# Fitting an antibody to an acidic Rhodococcus protein

Carboxylates are costly to take out of water, and a binder that covers them usually has to supply polar partners. Nonpolar groups ask instead for close packing. The site considered here, on a (2Fe-2S)-binding protein from Rhodococcus oxybenzonivorans, mixes both kinds of surface. All structures and effects described below are computed, not measured.

Target sequence: MSHVEDGWADALELGELWEGDIIDVELHGEQILLVHHVGGEILAFQGMCPHQEVLLADGNWNDESGVLECPGHHWQFDMRTGNGLNPTGCRLYRFPVRVADEQIQVGIPSDGVRHHNRANDS

Starting antibody Fv: VH: EVQLVQSGAEVKKPGESLKISCKGSGYMFKHSIDGWVRQMPGKGLEWMGIITLGRSRTRYSPSFQGQVTISADKSISTAYLQWSSLKASDTAMYYCARAETYTRSFDFWGQGTLVTVSS VL: DIQMTQSPSSLSASVGDRVTITCRASQSIDEYLNWYQQKPGKAPKLLIYAADKLDSGVPSRFSGSGSGTDFTLTISSLQPEDFATYYCQQYYTPPITFGQGTKVEVK

Predicted complex (target, then binder):
């Protein structure tokens, strides 16, 4: 369960996402992919592939390279930057993230724009 | 009611292969983590590794990396622990345990599988 | 690896006694600590998660406390069914590690 405080929503406890892991969450209508990189950095990106309506978390994750391959058409993303690698020229939306009191929190935009979905509403 | 049922006890010789199983039933959480725990006779608990059933991502304890294979079949809610060549030192009780993906507080345990490896 | 050290390794107690078991982590694990009970011939059973939270169905005589490196499991009034071996386990970082266990025996 998550709640919002000061524009931040609780996603996971820190111990629930180990270094080298990815996991997806849905927070306040946003599909979000969390990445805990080797080295300790925690980042949050849109959870839907910008090419298709598929979950990026279902893709092929390589924690050594930091590359995530979408399960649909095998688009590849550098998960330290969100940049597309194959093809280039696309970028995953990046959510603000912080750790407070052992809780991973994600900044949820209030601008009314759906940052993680490229497809029309079903 | 959540239940984890492990395959039955095994008596093997050194050099033989073995695959034991852990089948879950009666739960409704979206994702689960299966963990394998070894308990040698008269000894404490040793964590061998984990696998996420939904995405088959594994993480091994360094002591067991390369010594065993953890795998899963999500469609039947079953995890496996496998040896390619058993040693006498593999004689132990093996437990599977499960938790929701976001916790590593294992509140569901199988009954254990006793593996005896002797010449 | 985070080493978990339990004290004592064993103890003798009578029904009704207050029993205290400690667990020390080799580095801070915040609150990411579980306690398990294991009776002979049985699988472990989760008692406490996140250092101080009782699992469902666990009697209230069990309590956990601590954060960081020092943790305590307390049984306020030992019952006959509480004679068992108790393990702490950290999940702050892989690999998951257990304490060596504390056996609680009848006096």
């Amino acid at each position: 369960m998550s709640h919002v405080e000061d524009g931040w929503a609780d996603a996971l406890e820190l111990g629930e996402l180990w270094e080298g892991d990815i996991i997806d969450v849905e927070l306040h209508g946003e599909q979000i992919l969390l990445v805990h990189h080797v080295g300790g950095e925690i980042l949050a990106f849109q959870g839907m592939c910008p090419h298709q309506e598929v979950l990026l978390a279902d893709g092929n994750w390589n924690d050594e390279s930091g590359v995530l391959e979408c399960p649909g058409h095998h688009w590849q993303f550098d998960m330290r930057t969100g940049n597309g690698l194959n093809p280039t020229g696309c970028r995953l939306y990046r959510f603000p993230v912080r750790v407070a009191d052992e809780q991973i929190q994600v900044g949820i935009p209030s601008d009314g724009v759906r940052h993680h979905n490229r497809a029309n509403d079903s | 009611e959540v239940q984890l049922v492990q395959s039955g006890a095994e008596v093997k010789k050194p050099g033989e292969s073995l695959k034991i199983s852990c089948k879950g039933s009666g739960y409704m959480f979206k994702h689960s983590i299966d963990g394998w725990v070894r308990q040698m006779p008269g000894k404490g608990l040793e964590w061998m590794g984990i696998i996420t059933l939904g995405r088959s991502r594994t993480r091994y304890s360094p002591s067991f990396q390369g010594q065993v294979t953890i795998s899963a079949d999500k469609s039947i809610s079953t995890a496996y622990l496998q040896w390619s060549s058993l040693k006498a030192s593999d004689t132990a009780m093996y437990y599977c345990a499960r938790a929701e993906t976001y916790t590593r507080s294992f509140d569901f345990w199988g009954q254990g599988t006793l593996v005896t490896v002797s010449s | 690896d985070i080493q978990m050290t339990q004290s004592p390794s064993s103890l003798s107690a009578s029904v009704g006694d207050r029993v205290t078991i400690t667990c020390r982590a080799s580095q801070s694990i915040d609150e990411y600590l579980n306690w398990y009970q294991q009776k002979p011939g049985k699988a472990p059973k989760l008692l406490i998660y996140a250092a101080d939270k009782l699992d469902s169905g666990v009697p209230s005589r069990f309590s956990g406390s601590g954060s960081g490196t020092d943790f305590t499991l307390t049984i306020s009034s030992l019952q006959p069914e509480d004679f068992a071996t108790y393990y702490c386990q950290q999940y702050y970082t892989p690999p998951i590690t257990f304490g060596q266990g504390t056996k609680v025996e009848v006096k």

Numbering runs sequentially along each chain, so VH and VL positions follow no antibody scheme. Each design is made from, and compared with, the best so far, called the incumbent. The starting Fv has no reliably predicted pose.

## CDR-H1 and the VL loops

Swapped into the starting Fv, VH K30R boosts predicted binding. A pose emerges in which Arg30, in CDR-H1, forms salt bridges with target Asp24 and Asp58. Lysine carries the same charge, so the advantage may lie in arginine's broad guanidinium group, which can serve two carboxylates. This design becomes the incumbent.

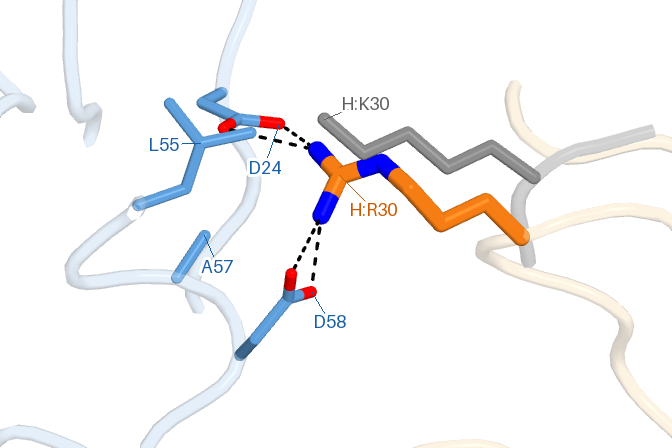
VH K30R near target Asp24, Leu55, Ala57 and Asp58, with the old binder laid onto the new pose, the old side chain gray, the new one orange and target residues blue. The close-ups each come from a single predicted structure, whose polar contacts are dashed; the description keeps to bonds found in a majority of the models.

For VL P94Y, the computed verdict on binding is much worse. Pro94, in CDR-L3, packs against target Trp18, and with tyrosine there is no dependable pose. The larger residue may crowd the indole or loosen a loop that proline holds in shape.

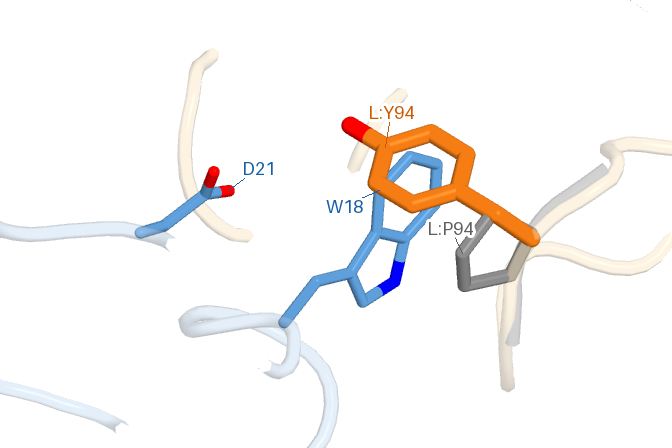
VL P94Y near target Trp18 and Asp21, with the variant laid onto the incumbent's pose.

Introducing VL Y32H decreases predicted affinity. Tyr32, in CDR-L1, lies against target Gly15 and hydrogen-bonds to its backbone. Histidine leaves the pose uncertain, perhaps because its smaller ring covers this patch less well.

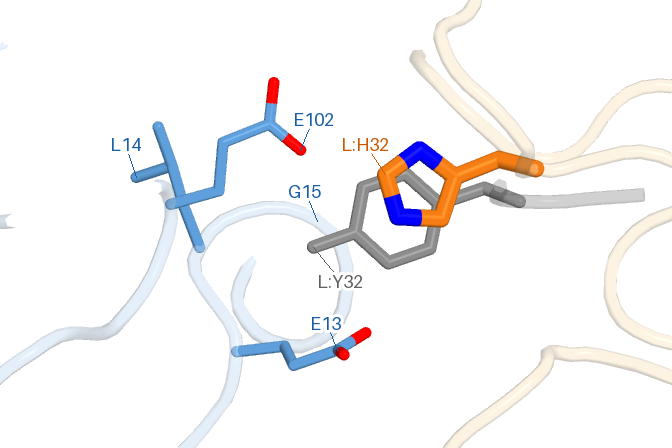
VL Y32H near target Glu13, Leu14, Gly15 and Glu102.

The modelled effect of VH R30V is unfavorable for binding. Valine cannot reproduce the salt bridges to target Asp24 and Asp58, and the pose becomes unreliable. Together with the lysine result, this suggests that both charge and geometry matter here.

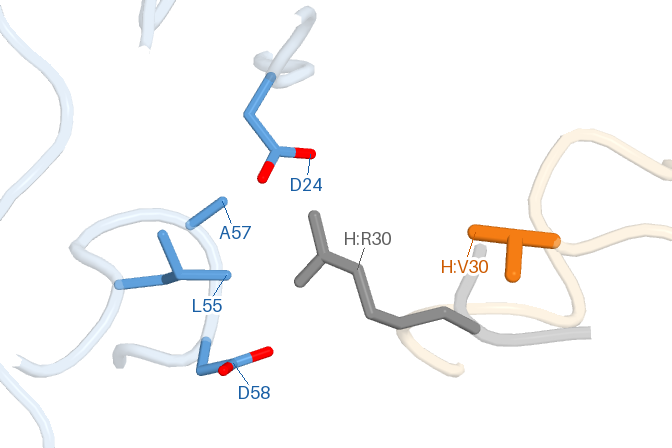
VH R30V near target Asp24, Leu55, Ala57 and Asp58.

Placed in the incumbent, VL Y32R impairs predicted binding. Tyrosine's contacts with target Gly15 give way to an uncertain pose. Positive charge is evidently not enough, even with glutamates nearby, and both replacements at this position fit a preference for tyrosine's broad ring.

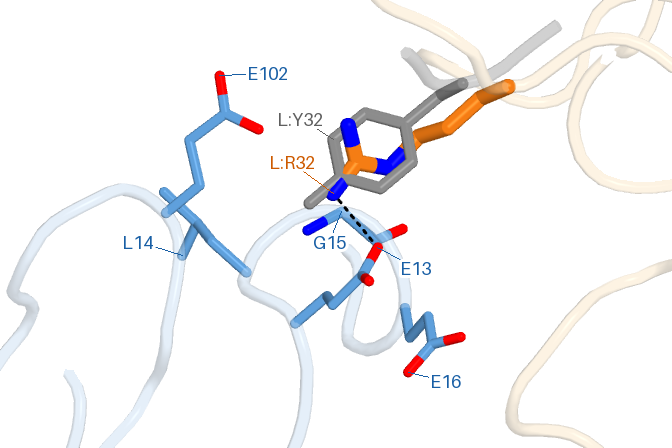
VL Y32R near target Glu13, Leu14, Gly15, Glu16 and Glu102.

With VH R30Y and VL P94E together, the predicted verdict is far worse binding. The pair removes both the arginine that bridges target Asp24 and Asp58 and the proline that meets target Trp18, and no trustworthy pose remains. Either loss could contribute, and their shares cannot be separated.

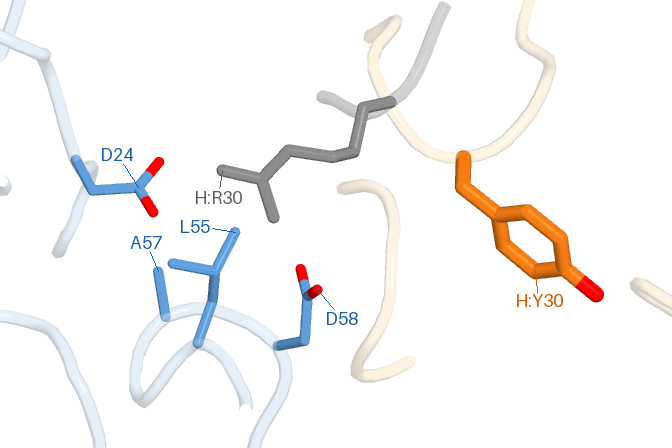
VH R30Y near target Asp24, Leu55, Ala57 and Asp58, with the variant laid onto the incumbent's pose.

## Around target Trp18

Introducing VH I50M leaves predicted affinity about the same. Isoleucine and methionine both pack against target Trp18 from CDR-H2, so this contact seems to accept either nonpolar shape. The incumbent keeps Ile50.

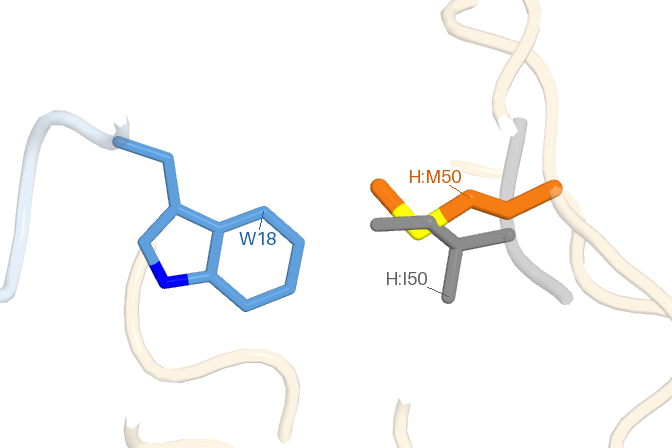
VH I50M beside target Trp18.

VL T93K has an unfavorable computed effect on binding. Thr93, in CDR-L3, only grazes target Trp18, yet lysine leaves the complex without a convincing pose. So faint a contact does not explain the loss.

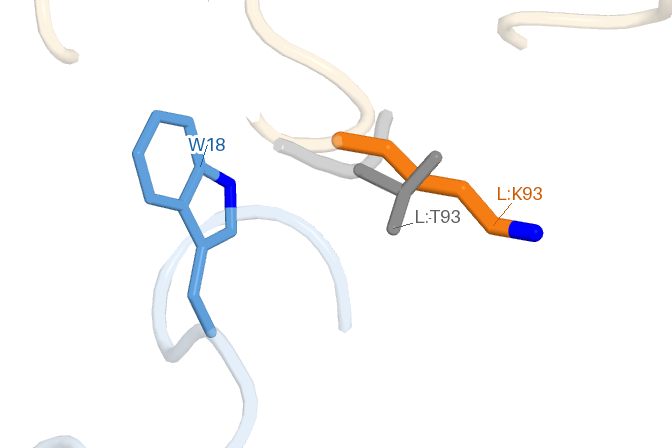
VL T93K beside target Trp18.

Swapped in, VL P94V severely impairs modelled binding. Proline's packing against target Trp18 again gives way to an unreliable pose. Valine is nonpolar and close to proline in size, so bulk alone cannot account for the results here. Proline's ring shape or its restraint of the backbone is a likelier explanation.

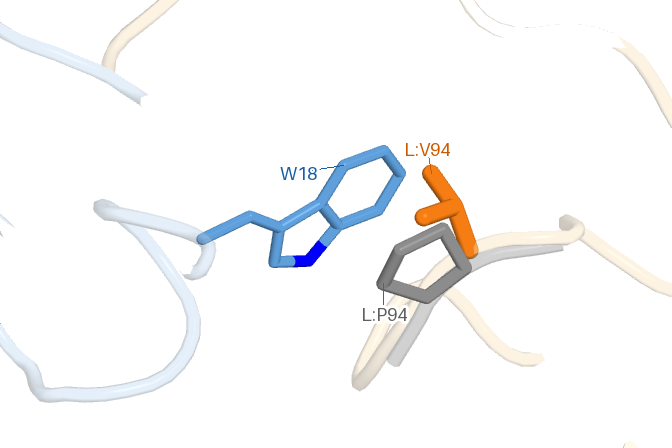
VL P94V beside target Trp18, with the variant laid onto the incumbent's pose.

## CDR-H2 and the target strands

The predicted binding verdict for VH R57V is roughly steady. Arg57 forms salt bridges with target Asp21 and Asp63, packs against the latter and hydrogen-bonds to the backbone of target Gly20. Valine trades all this for packing against target Trp61. The arginine's bonds may barely repay the cost of shedding water. The replacement is not kept.

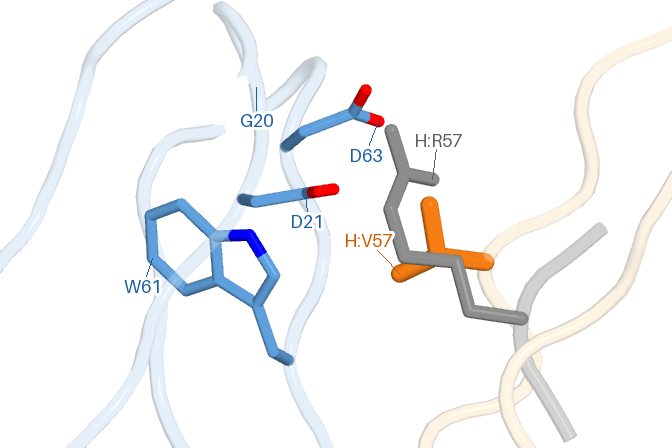
VH R57V near target Gly20, Asp21, Trp61 and Asp63.

Introducing VH R57F leaves expected affinity essentially unchanged. Phenylalanine gives up the same polar bonds and rests against target Asp21, Trp61 and Asp63. The position appears tolerant of both size and charge, and Arg57 stays.

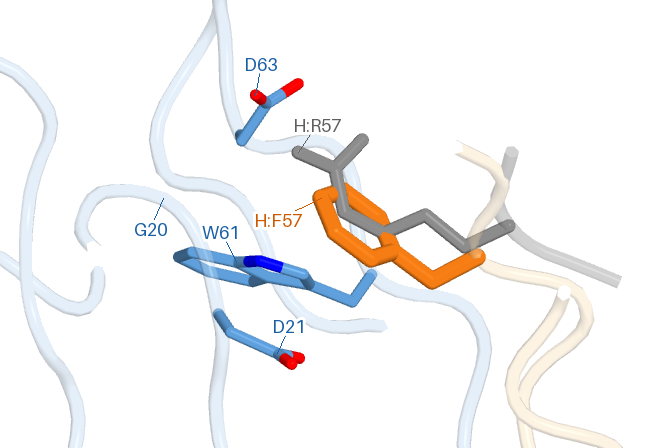
VH R57F near target Gly20, Asp21, Trp61 and Asp63.

The combined effect of VH R55Y and VH R104K is favorable for predicted binding. Tyr55 keeps arginine's packing and backbone hydrogen bond with target Ile22, adds packing against target Asp21 and Trp61, and hydrogen-bonds to that aspartate. In CDR-H3, Lys104 retains the hydrogen bond to the backbone of target Glu16 and the packing against target Trp18, but lacks the former salt bridge to Asp21.

Elsewhere, VH Arg57 loses its bonds to target Gly20 and Asp21, and VH His31 leaves target Ile23. The new aromatic packing may outweigh these losses, but neither replacement can be credited alone. Both enter the incumbent.

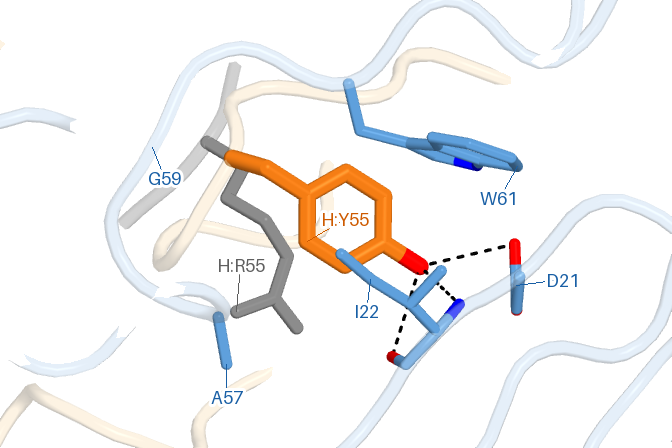
VH R55Y near target Asp21, Ile22, Ala57, Gly59 and Trp61.

In this incumbent, VH R57N does not appreciably alter predicted binding. Arginine by now only packs and pairs with target Asp63, while asparagine just brushes target Gly20, Asp21 and Asp63. That salt bridge again looks dispensable, though the incumbent retains Arg57.

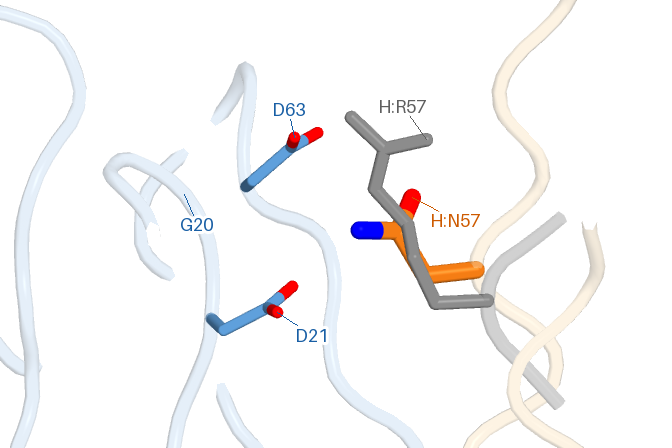
VH R57N near target Gly20, Asp21 and Asp63.

## CDR-H3 and the nonpolar patch

For VH Y102I, the computed verdict is improved binding. Both side chains pack against target Leu12, Glu16 and Ile23, so those contacts alone do not explain the gain. The smaller aliphatic group may let the interface settle differently: VH His31 regains target Ile23, while VL Tyr32 loses its hydrogen bond to the backbone of target Gly15. Ile102 is carried forward.

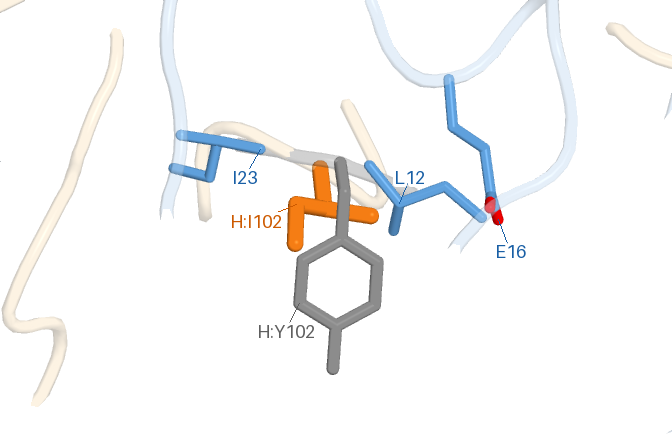
VH Y102I near target Leu12, Glu16 and Ile23.

Introducing VH T101Y increases predicted affinity. Threonine packs only against target Ile23. Tyrosine spans target Leu17, Asp21 and Ile23, and hydrogen-bonds to Asp21 and the backbone of target Trp18. VH Ile33 also gains contact with Trp18. A ring with a polar tip plausibly suits this spot by covering nonpolar surface while satisfying a carboxylate. The replacement is kept.

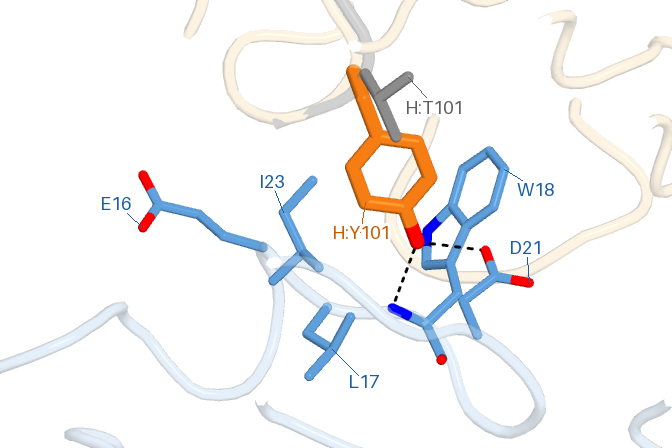
VH T101Y near target Glu16, Leu17, Trp18, Asp21 and Ile23.

## The assembled interface

The best design overall carries VH K30R, R55Y, T101Y, Y102I and R104K, with VL unchanged. It has a confidently modelled interface and is predicted to bind far better than the starting Fv.

Final sequence: VH: EVQLVQSGAEVKKPGESLKISCKGSGYMFRHSIDGWVRQMPGKGLEWMGIITLGYSRTRYSPSFQGQVTISADKSISTAYLQWSSLKASDTAMYYCARAEYITKSFDFWGQGTLVTVSS VL: DIQMTQSPSSLSASVGDRVTITCRASQSIDEYLNWYQQKPGKAPKLLIYAADKLDSGVPSRFSGSGSGTDFTLTISSLQPEDFATYYCQQYYTPPITFGQGTKVEVK

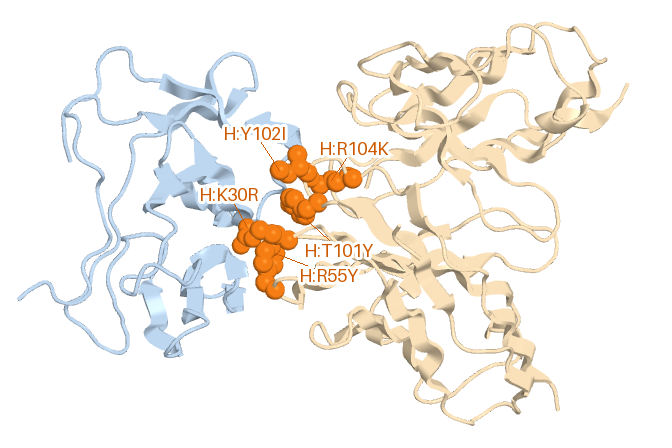
The whole final complex, with the target pale blue, the binder pale orange and side chains that differ from the start as orange spheres.

## What this target wants

The predictions favor enclosing target Trp18. VH Ile33, Ile50, Arg59 and Lys104 pack against it along with VL Pro94 and Ile96, while the backbones of VL Tyr91 and Tyr92 hydrogen-bond to it. Proline is preferred at VL 94, whereas VH 50 also accepts methionine.

Along the adjoining surface, they favor tyrosine at VH 101, isoleucine at VH 102, and Tyr55 and Lys104 as a pair in VH. VL 32 prefers tyrosine, which in the final model packs against target Gly15 and hydrogen-bonds to target Glu13.

Positive charge appears to pay only in particular places. Arginine is favored at VH 30, facing target Asp24 and Asp58, but is optional at VH 57. The predictions argue against tyrosine or valine at VL 94, histidine or arginine at VL 32, lysine at VL 93, and giving up VH Arg30.